The target is the chemotaxis protein CheW from a candidate division NC10 bacterium. Its site combines nonpolar strand residues, flanking loops and the end of a helix, and the binder is a 65-residue helical minibinder.

Target sequence: MSQTPGIASPVLAVLPETAPALRACLFALAGSRFAVDVRSAREVAVFDEITAMPRAPRHLVGVANLRGTVLPITDIRALLGLPEARSARSARTLVLRDGALVAAVVVDTVLGLEPFDEIEPADSPVAARVRCPRQFVAGWIAWAGEMLPLLDVPRVLAALRPTTRADEPAQGGPA

Starting binder: MSLKEFEKISKKKVKKEDIKTFNKFFKQYAEIREEFDIASDEDDDFTLDDVKNFLKQFKKFKKSQ

Co-folded model of the target and the binder:
């Protein structure tokens, strides 16, 4: 089988011959569906009791212990422009990681792990009507007849934390 | 929050043998407070339920060590 010559240059012309371009963990939250790269998802964890932290921002539900690691339990609904959650004592979470940044993110359910051959660019018009703040979209994937946002996990995890300097972003506005 | 502040608020003493483990647990808790820029108005806002939940988490942490 001959290969086409001349694919010397463009990184944009990636040839995904044997493996998918992405393996993603899919989850549901507030009636919407989202994806994260499986390499950013550590595990699904359910917490029965969460310890609130006084004066915490609204997106920090509290802390809980997962096998000797104390994790922040976080609610990303507001970051994603979603309706606020009802208060609950237990949380199903997807533990996300980007380097040293770790958070258990509250989800409604985990839908599964799926391979994808194509990822639409974050600025693509193919998902123009999907409501998700674009700063948190790494790309779009087609699943079950809809376009889902592939979340930019580093940006999501960073946005759960305030900026550390004088450049303080405004509180998340309406999207 | 220091061990002494916790004991004052909770009205409970941490056993001498647990002090090292408590400090390790508290360090992780404090790191999260700092990471999320939570005001360092130490522990004025803890309720009895907050203390109870904190102790449950500490017990789980202790068992995992």
């Amino acid at each position: 089988m001959s290969q086409t010559p001349g694919i010397a240059s463009p990184v944009l012309a990636v040839l995904p011959e044997t493996a998918p371009a992405l393996r993603a963990c899919l989850f549901a939250l507030a009636g919407s569906r989202f994806a994260v790269d499986v390499r950013s998802a550590r595990e699904v964890a359910v917490f029965d009791e969460i310890t609130a932290m006084p004066r915490a921002p609204r997106h920090l539900v509290g802390v809980a212990n997962l096998r000797g690691t104390v994790l922040p339990i976080t609610d990303i609904r507001a970051l994603l422009g979603l309706p606020e959650a009802r208060s609950a004592r237990s949380a199903r979470t997807l533990v996300l990681r980007d380097g040293a940044l770790v958070a258990a993110v509250v989800v409604d359910t985990v839908l599964g792990l799926e391979p994808f051959d194509e990822i639409e660019p974050a600025d693509s018009p193919v998902a123009a009507r999907v409501r998700c703040p674009r700063q948190f979209v790494a790309g779009w994937i087609a699943w079950a007849g809809e376009m889902l946002p592939l979340l930019d996990v580093p940006r999501v995890l960073a946005a759960l934390r305030p900026t550390t300097r004088a450049d303080e972003p405004a509180q998340g506005g309406p999207a | 929050m220091s061990l002494k502040e916790f004991e004052k608020i909770s009205k409970k003493k941490v056993k001498k043998e647990d002090i090292k483990t408590f400090n390790k647990f508290f360090k992780q808790y404090a790191e999260i407070r700092e990471e999320f820029d939570i005001a360092s108005d130490e522990d004025d806002d803890f309720t009895l339920d907050d203390v109870k939940n904190f102790l449950k988490q500490f017990k789980k942490f202790k068992k995992s060590q």

All structures and changes in binding here come from computation, not measurement. Each variant is compared with its parent, the best design so far.

## Variant 1: Q28H+D37E

Binder Gln28, in helix 2, lies against target Val70 and hydrogen-bonds to its backbone, while loop residue Asp37 touches target Pro162. Introduce Q28H+D37E and predicted binding declines. Both new residues keep their packing, but His28 lacks the hydrogen bond, a plausible though unisolated cause. The parent stays.

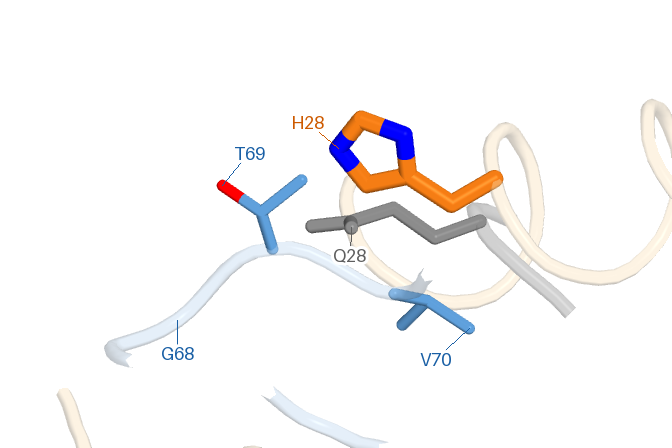
Q28H near target Gly68, Thr69 and Val70, with the old side chain gray, the new one orange and target residues blue. The close-ups each come from a single predicted structure, whose polar contacts are dashed; only those that persist from model to model count as bonds in the text.

## Variant 2: F54L

Binder Phe54, in helix 3, only grazes target Thr51. With F54L, predicted binding is far up on the parent. Leu54 packs against Thr51, and binder Ile38 and Phe61 reach target Pro57 and Val70, respectively. The smaller side chain probably lets the helix settle better. F54L is carried forward.

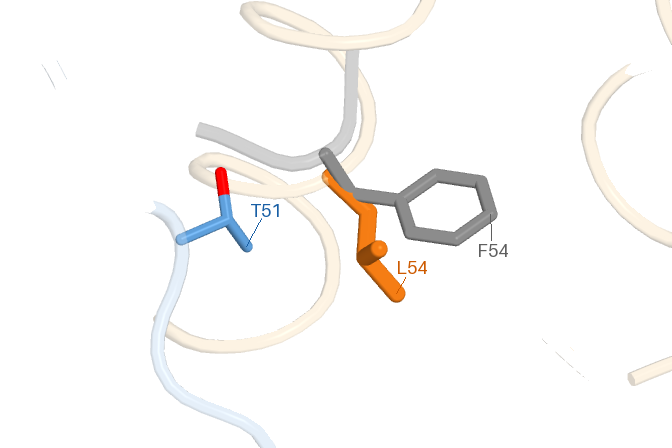
F54L beside target Thr51.

## Variant 3: F36L+D37P

Binder Phe36, ending helix 2, nestles among target His59, Leu60, Pro72, Thr74 and Leu160, and Asp37 touches target Pro162. F36L+D37P strongly destabilizes the modelled complex. No reliable pose emerges. Leucine may underfill the pocket, or proline may distort the loop. The parent stays.

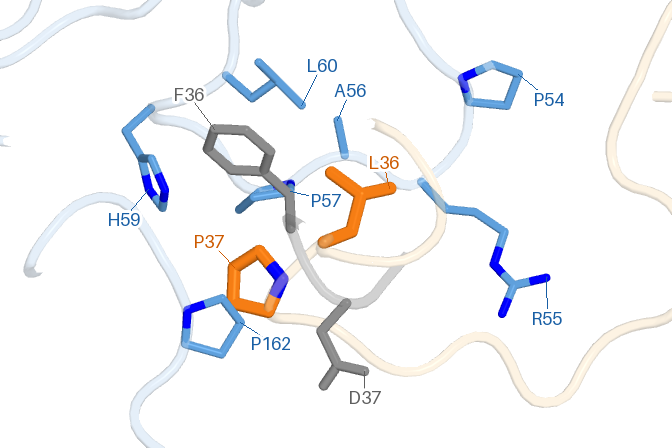
F36L+D37P laid onto the parent's pose, near target Pro57, His59, Leu60 and Pro162.

## Variant 4: Q28D

Binder Gln28 packs against target Val70 and bonds to its backbone. The Q28D variant shows much poorer predicted binding. Asp28 keeps both interactions, so local contacts do not explain the drop, though binder Leu54 loses target Thr51. A charge beside nonpolar Val70 may be costly. The parent stays.

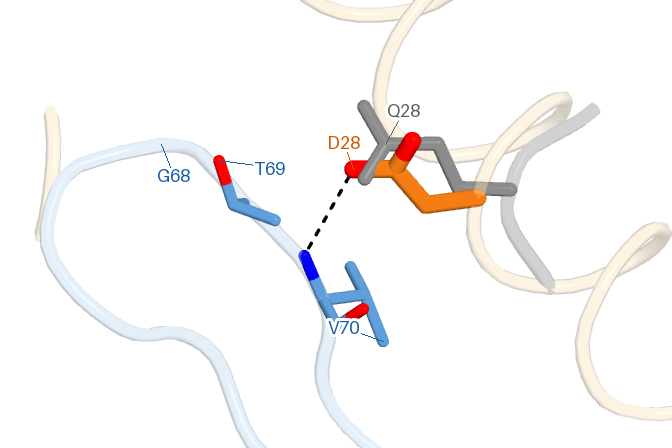
Q28D near target Gly68, Thr69 and Val70.

## Variant 5: Y29M

Binder Tyr29, in helix 2, covers target Met53 and Val63. Introduce Y29M and predicted binding falls steeply. Met29 retains only Val63, and binder Ile32 also loses Met53, suggesting that the broad ring holds this hydrophobic cluster together. The parent stays.

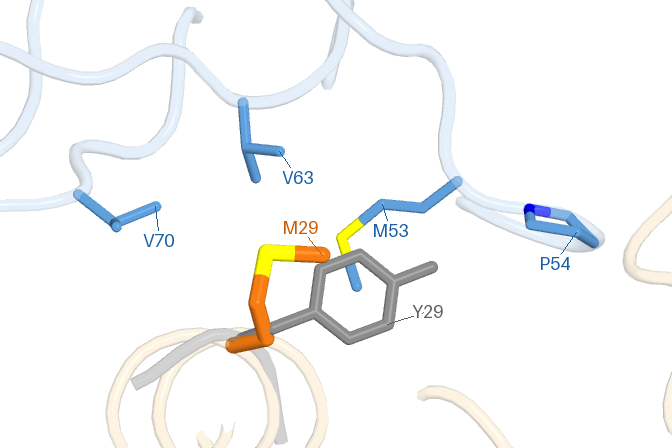
Y29M among target Met53, Pro54, Val63 and Val70.

## Variant 6: I32K+F46L

Binder Ile32, in helix 2, sits among target Met53, Val63, Val70, Leu71 and Pro72, and loop residue Phe46 rests on target Pro54. With I32K+F46L, predicted binding is far down. The pose becomes uncertain. Burying lysine's charge in a nonpolar patch is the likelier problem, although F46L may contribute. The parent stays.

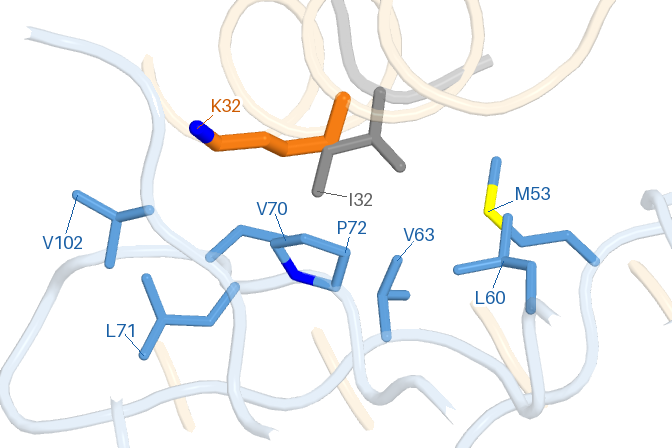
I32K among target Met53, Val63, Val70, Leu71 and Pro72.

## Variant 7: L54Q

Binder Leu54 packs against target Thr51. L54Q greatly weakens the modelled complex. Gln54 hardly reaches Thr51, and binder Phe46, Gln57 and Phe61 each lose a packing contact. Leucine's branched, nonpolar shape probably helps seat this side of the binder. The parent stays.

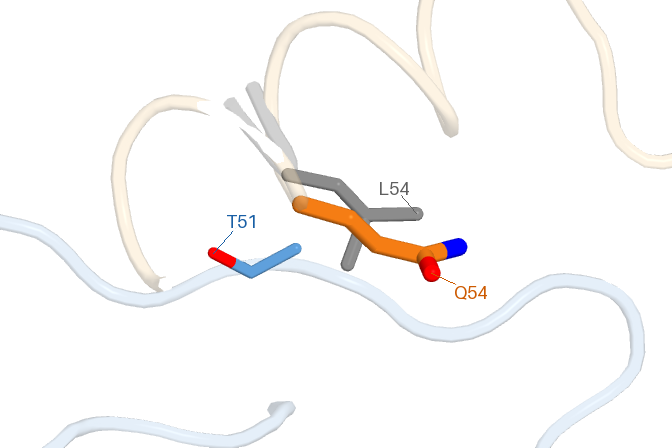
L54Q beside target Thr51.

## Variant 8: S40E

Binder loop residue Ser40 has no lasting contact with the target. The S40E variant shows poorer predicted binding. Glu40 finds no partner either, and binder Asp50 leaves target Pro54. The contacts offer no clear cause. The parent stays.

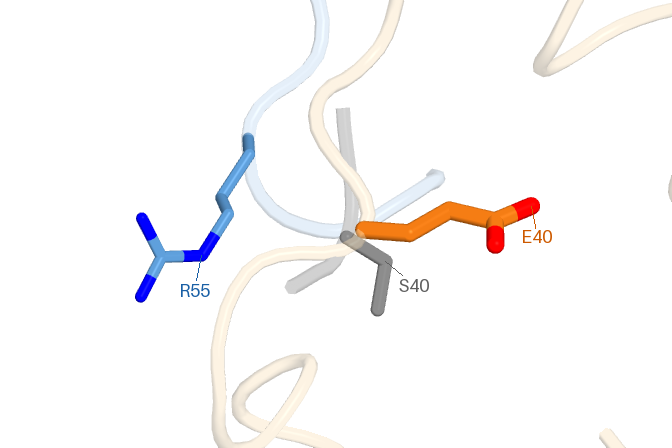
S40E near target Arg55.

## Variant 9: F36Y

Binder Phe36 occupies the pocket around target Leu60 and Pro72. Introduce F36Y and predicted binding drops sharply. Tyr36 trades target His59 for Arg161 and gains no hydrogen bond, so its hydroxyl may be poorly accommodated in this largely nonpolar space. The parent stays.

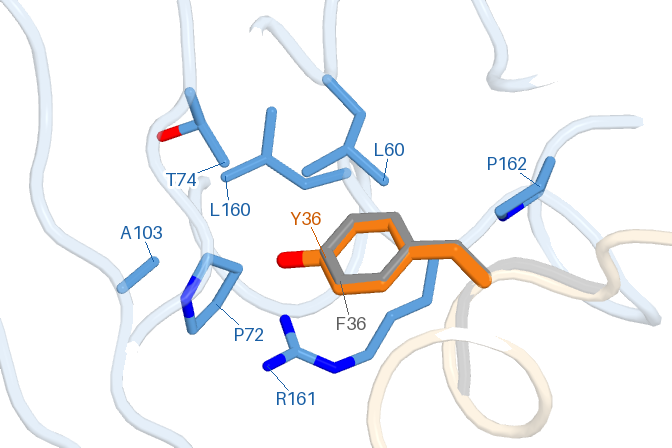
F36Y among target Leu60, Pro72, Thr74, Leu160 and Arg161.

## Variant 10: F36V+L54N+Q57L

Binder Phe36 fills its pocket and Leu54 touches target Thr51. Gln57, in helix 3, hydrogen-bonds to target Thr51 and the Glu49 and Asn65 backbones, and touches Ala64. With F36V+L54N+Q57L, predicted binding is about level with the parent. Val36 reaches only target Pro57 and Leu60, and Asn54 grazes Thr51, but Leu57 packs along target Val63, Ala64 and Asn65. That packing may offset the losses. The parent stays.

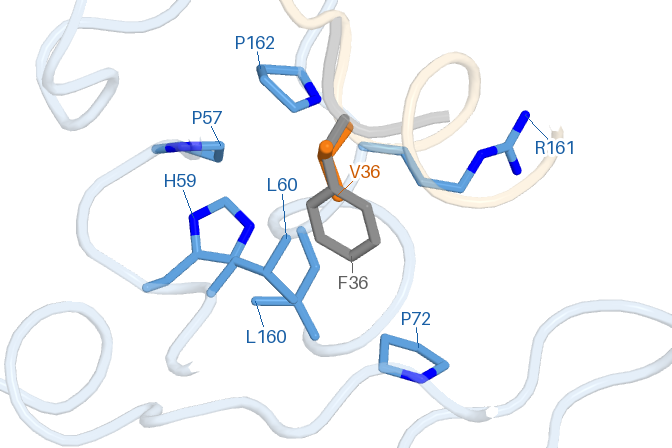
F36V near target Pro57, His59, Leu60 and Pro72.

## Variant 11: F36Y+I38F+Q57V

Besides Phe36 in its pocket and hydrogen-bonding Gln57, this variant changes binder Ile38, which lies along target Met53, Arg55, Ala56 and Pro57. F36Y+I38F+Q57V destabilizes the modelled complex. Tyr36 adds target Arg161, Phe38 adds target Leu60, and Val57 touches target Thr51 and Val63 without hydrogen bonds. The decline is milder than with F36Y alone, hinting at partial compensation. The parent stays.

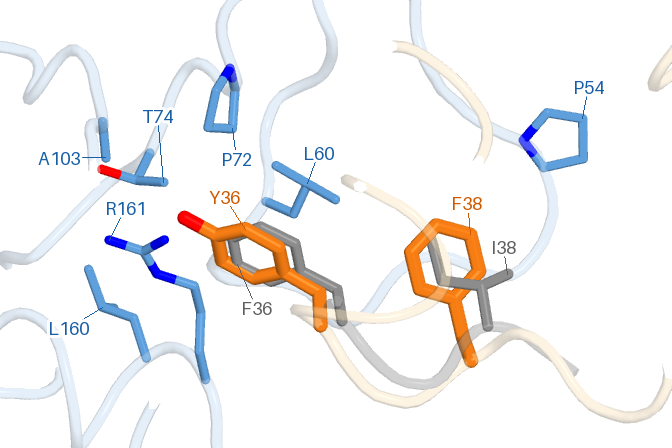
F36Y+I38F near target Pro54, Leu60, Pro72 and Arg161.

## Variant 12: N53D+K60L

In binder helix 3, Asn53 makes a backbone hydrogen bond with target Thr51, and Lys60 forms a salt bridge with target Asp48. The N53D+K60L variant shows better predicted binding. Asp53 only brushes target Thr51 and Arg89, as Leu60 does target Glu49 and Asn65. These contacts do not explain the gain, though attraction to Arg89 might contribute. Both substitutions are carried forward.

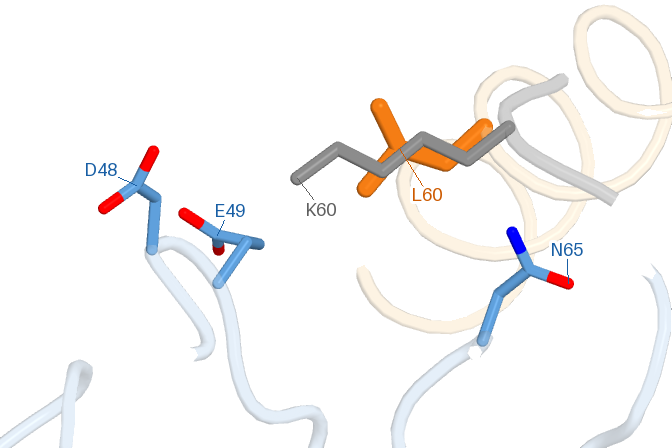
K60L near target Asp48, Glu49 and Asn65.

## Variant 13: L54F

Binder Leu54 still rests on target Thr51. Introduce L54F and predicted binding declines sharply. Phe54 makes no lasting target contact, and binder Gln57 loses target Ala64 and its bond to the Asn65 backbone. The ring again seems too bulky for close seating. The parent stays.

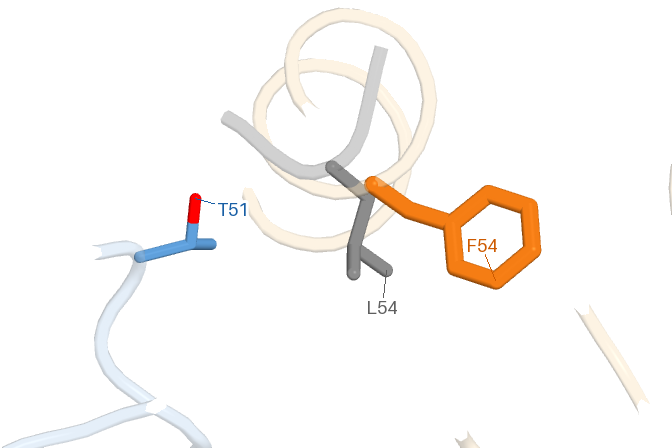
L54F beside target Thr51.

## Variant 14: F36S+Q57T

Binder Phe36 fills its pocket, while Gln57 bonds to target Glu49, Thr51 and Asn65. With F36S+Q57T, predicted binding is far below the parent's. Ser36 touches only target Pro57, and Thr57 keeps Thr51 and Ala64 but loses the backbone bonds. Unlike in variant 10, little seems to compensate for the vacated pocket. The parent stays.

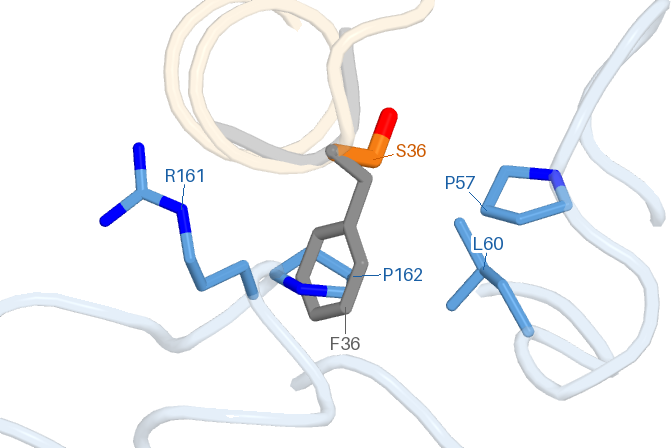
F36S near target Pro57, Leu60, Arg161 and Pro162, with the old binder laid onto the new pose.

## Variant 15: I32A+D45Q+L60I

Binder Ile32 spans the central nonpolar patch, loop residue Asp45 pairs with target Arg55, and Leu60 brushes target Glu49 and Asn65. I32A+D45Q+L60I strongly destabilizes the modelled complex. Ala32 retains only target Pro72, Gln45 swaps the salt bridge for a backbone hydrogen bond, and Ile60 packs against Glu49 and Asn65. A cavity at position 32 is a likely, unisolated cause. The parent stays.

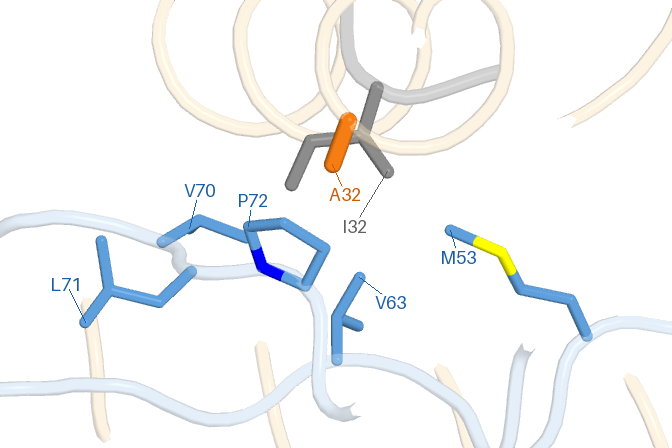
I32A among target Met53, Val63, Val70, Leu71 and Pro72.

## Variant 16: E35D+I38L+L54Y

Binder Glu35, in helix 2, forms a salt bridge with target Arg161, Ile38 lines the target's Met53 to Pro57 loop, and Leu54 touches target Thr51. The E35D+I38L+L54Y variant shows much poorer predicted binding. Asp35 keeps the bridge, Leu38 loses Arg55 and Pro57, and Tyr54 has no lasting target contact. The resemblance to L54F casts suspicion on the ring, though the others may contribute. The parent stays.

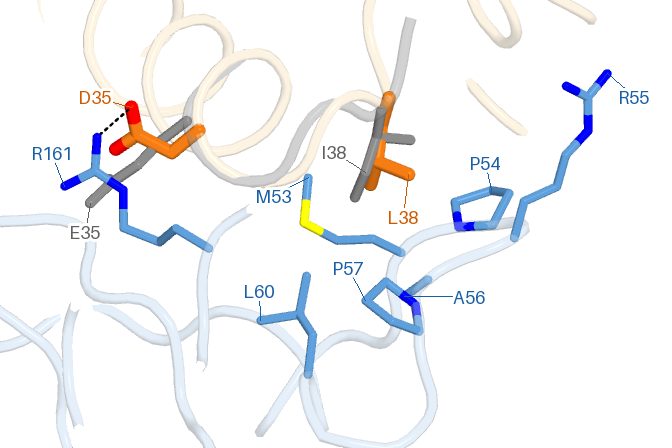
I38L+E35D near target Met53, Arg55, Ala56, Pro57 and Arg161.

## Variant 17: K12G+D37M+D50N

Binder Lys12, in helix 1, makes no lasting target contact, Asp37 touches target Pro162, and Asp50, in helix 3, touches target Pro54. Introduce K12G+D37M+D50N and predicted binding improves. Gly12 stays off the interface, Met37 packs against Pro162, and Asn50 only skims Pro54. Methionine may suit the proline ring better than a carboxylate does, but its effect is not isolated. All three are carried forward.

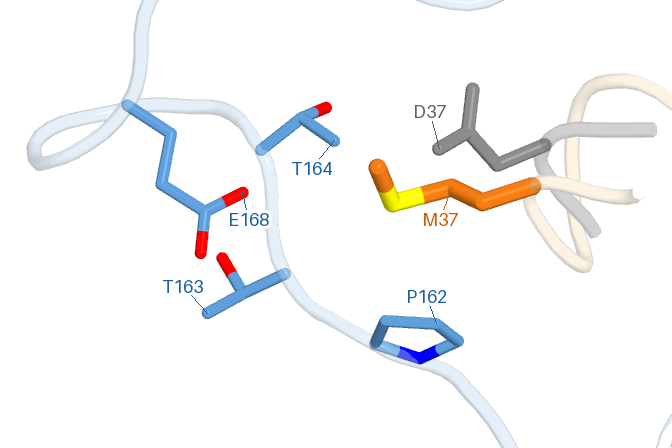
D37M near target Pro162, Thr163, Thr164 and Glu168.

## Variant 18: D53L+F61H

Binder Asp53 brushes target Thr51 and Arg89, and Phe61, in helix 3, covers target Asn65, Gly68 and Val70. With D53L+F61H, predicted binding is far down. Leu53 packs against Thr51, while His61 hydrogen-bonds to Asn65 and the Gly68 backbone but leaves Val70. Losing that nonpolar cover, or the charge near Arg89, may outweigh the new bonds. The parent stays.

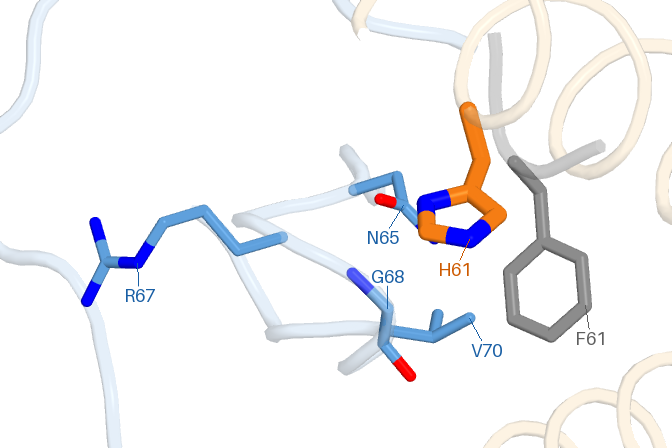
F61H near target Asn65, Arg67, Gly68 and Val70.

## What the predictions favor

The best design is variant 17, carrying K12G+D37M+D50N+N53D+F54L+K60L. Its modelled interface is confident, and its predicted binding is far better than the start's.

Final binder: MSLKEFEKISKGKVKKEDIKTFNKFFKQYAEIREEFMIASDEDDDFTLDNVKDLLKQFKLFKKSQ

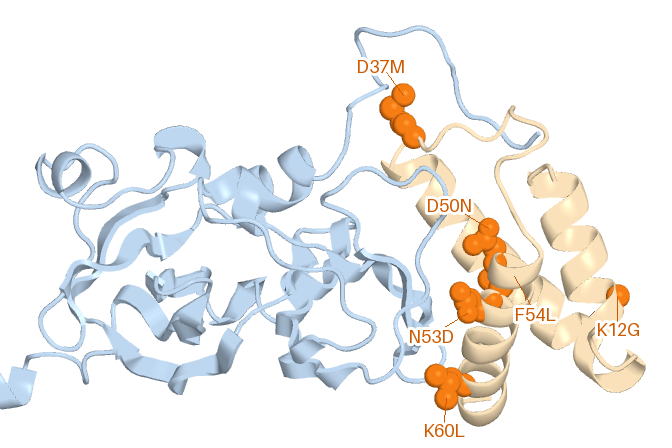
The final complex, with the target pale blue, the binder pale orange and side chains that differ from the start as orange spheres.

The predictions favor a hydrophobic center on the binder: Tyr29's ring over target Met53 and Val63, a bulky aliphatic residue at 32, and phenylalanine at 36. Binder Ile38 and Phe61 extend this cover. Leucine at binder position 54, against target Thr51, is the best-supported gain.

Around that center, the best design keeps binder Gln28 and Gln57 bonded to the target backbone, and Glu35 and Asp45 paired with target Arg161 and Arg55. Binder Met37, Asp53 and Leu60 are favored only as parts of combinations, and leucine at 57 may be a workable alternative.

Single substitutions argue against aspartate at binder position 28, methionine at 29, tyrosine at 36, glutamate at 40, and phenylalanine or glutamine at 54. Combinations also warn against charging or shrinking position 32, and against shrinking 36 without compensating packing elsewhere.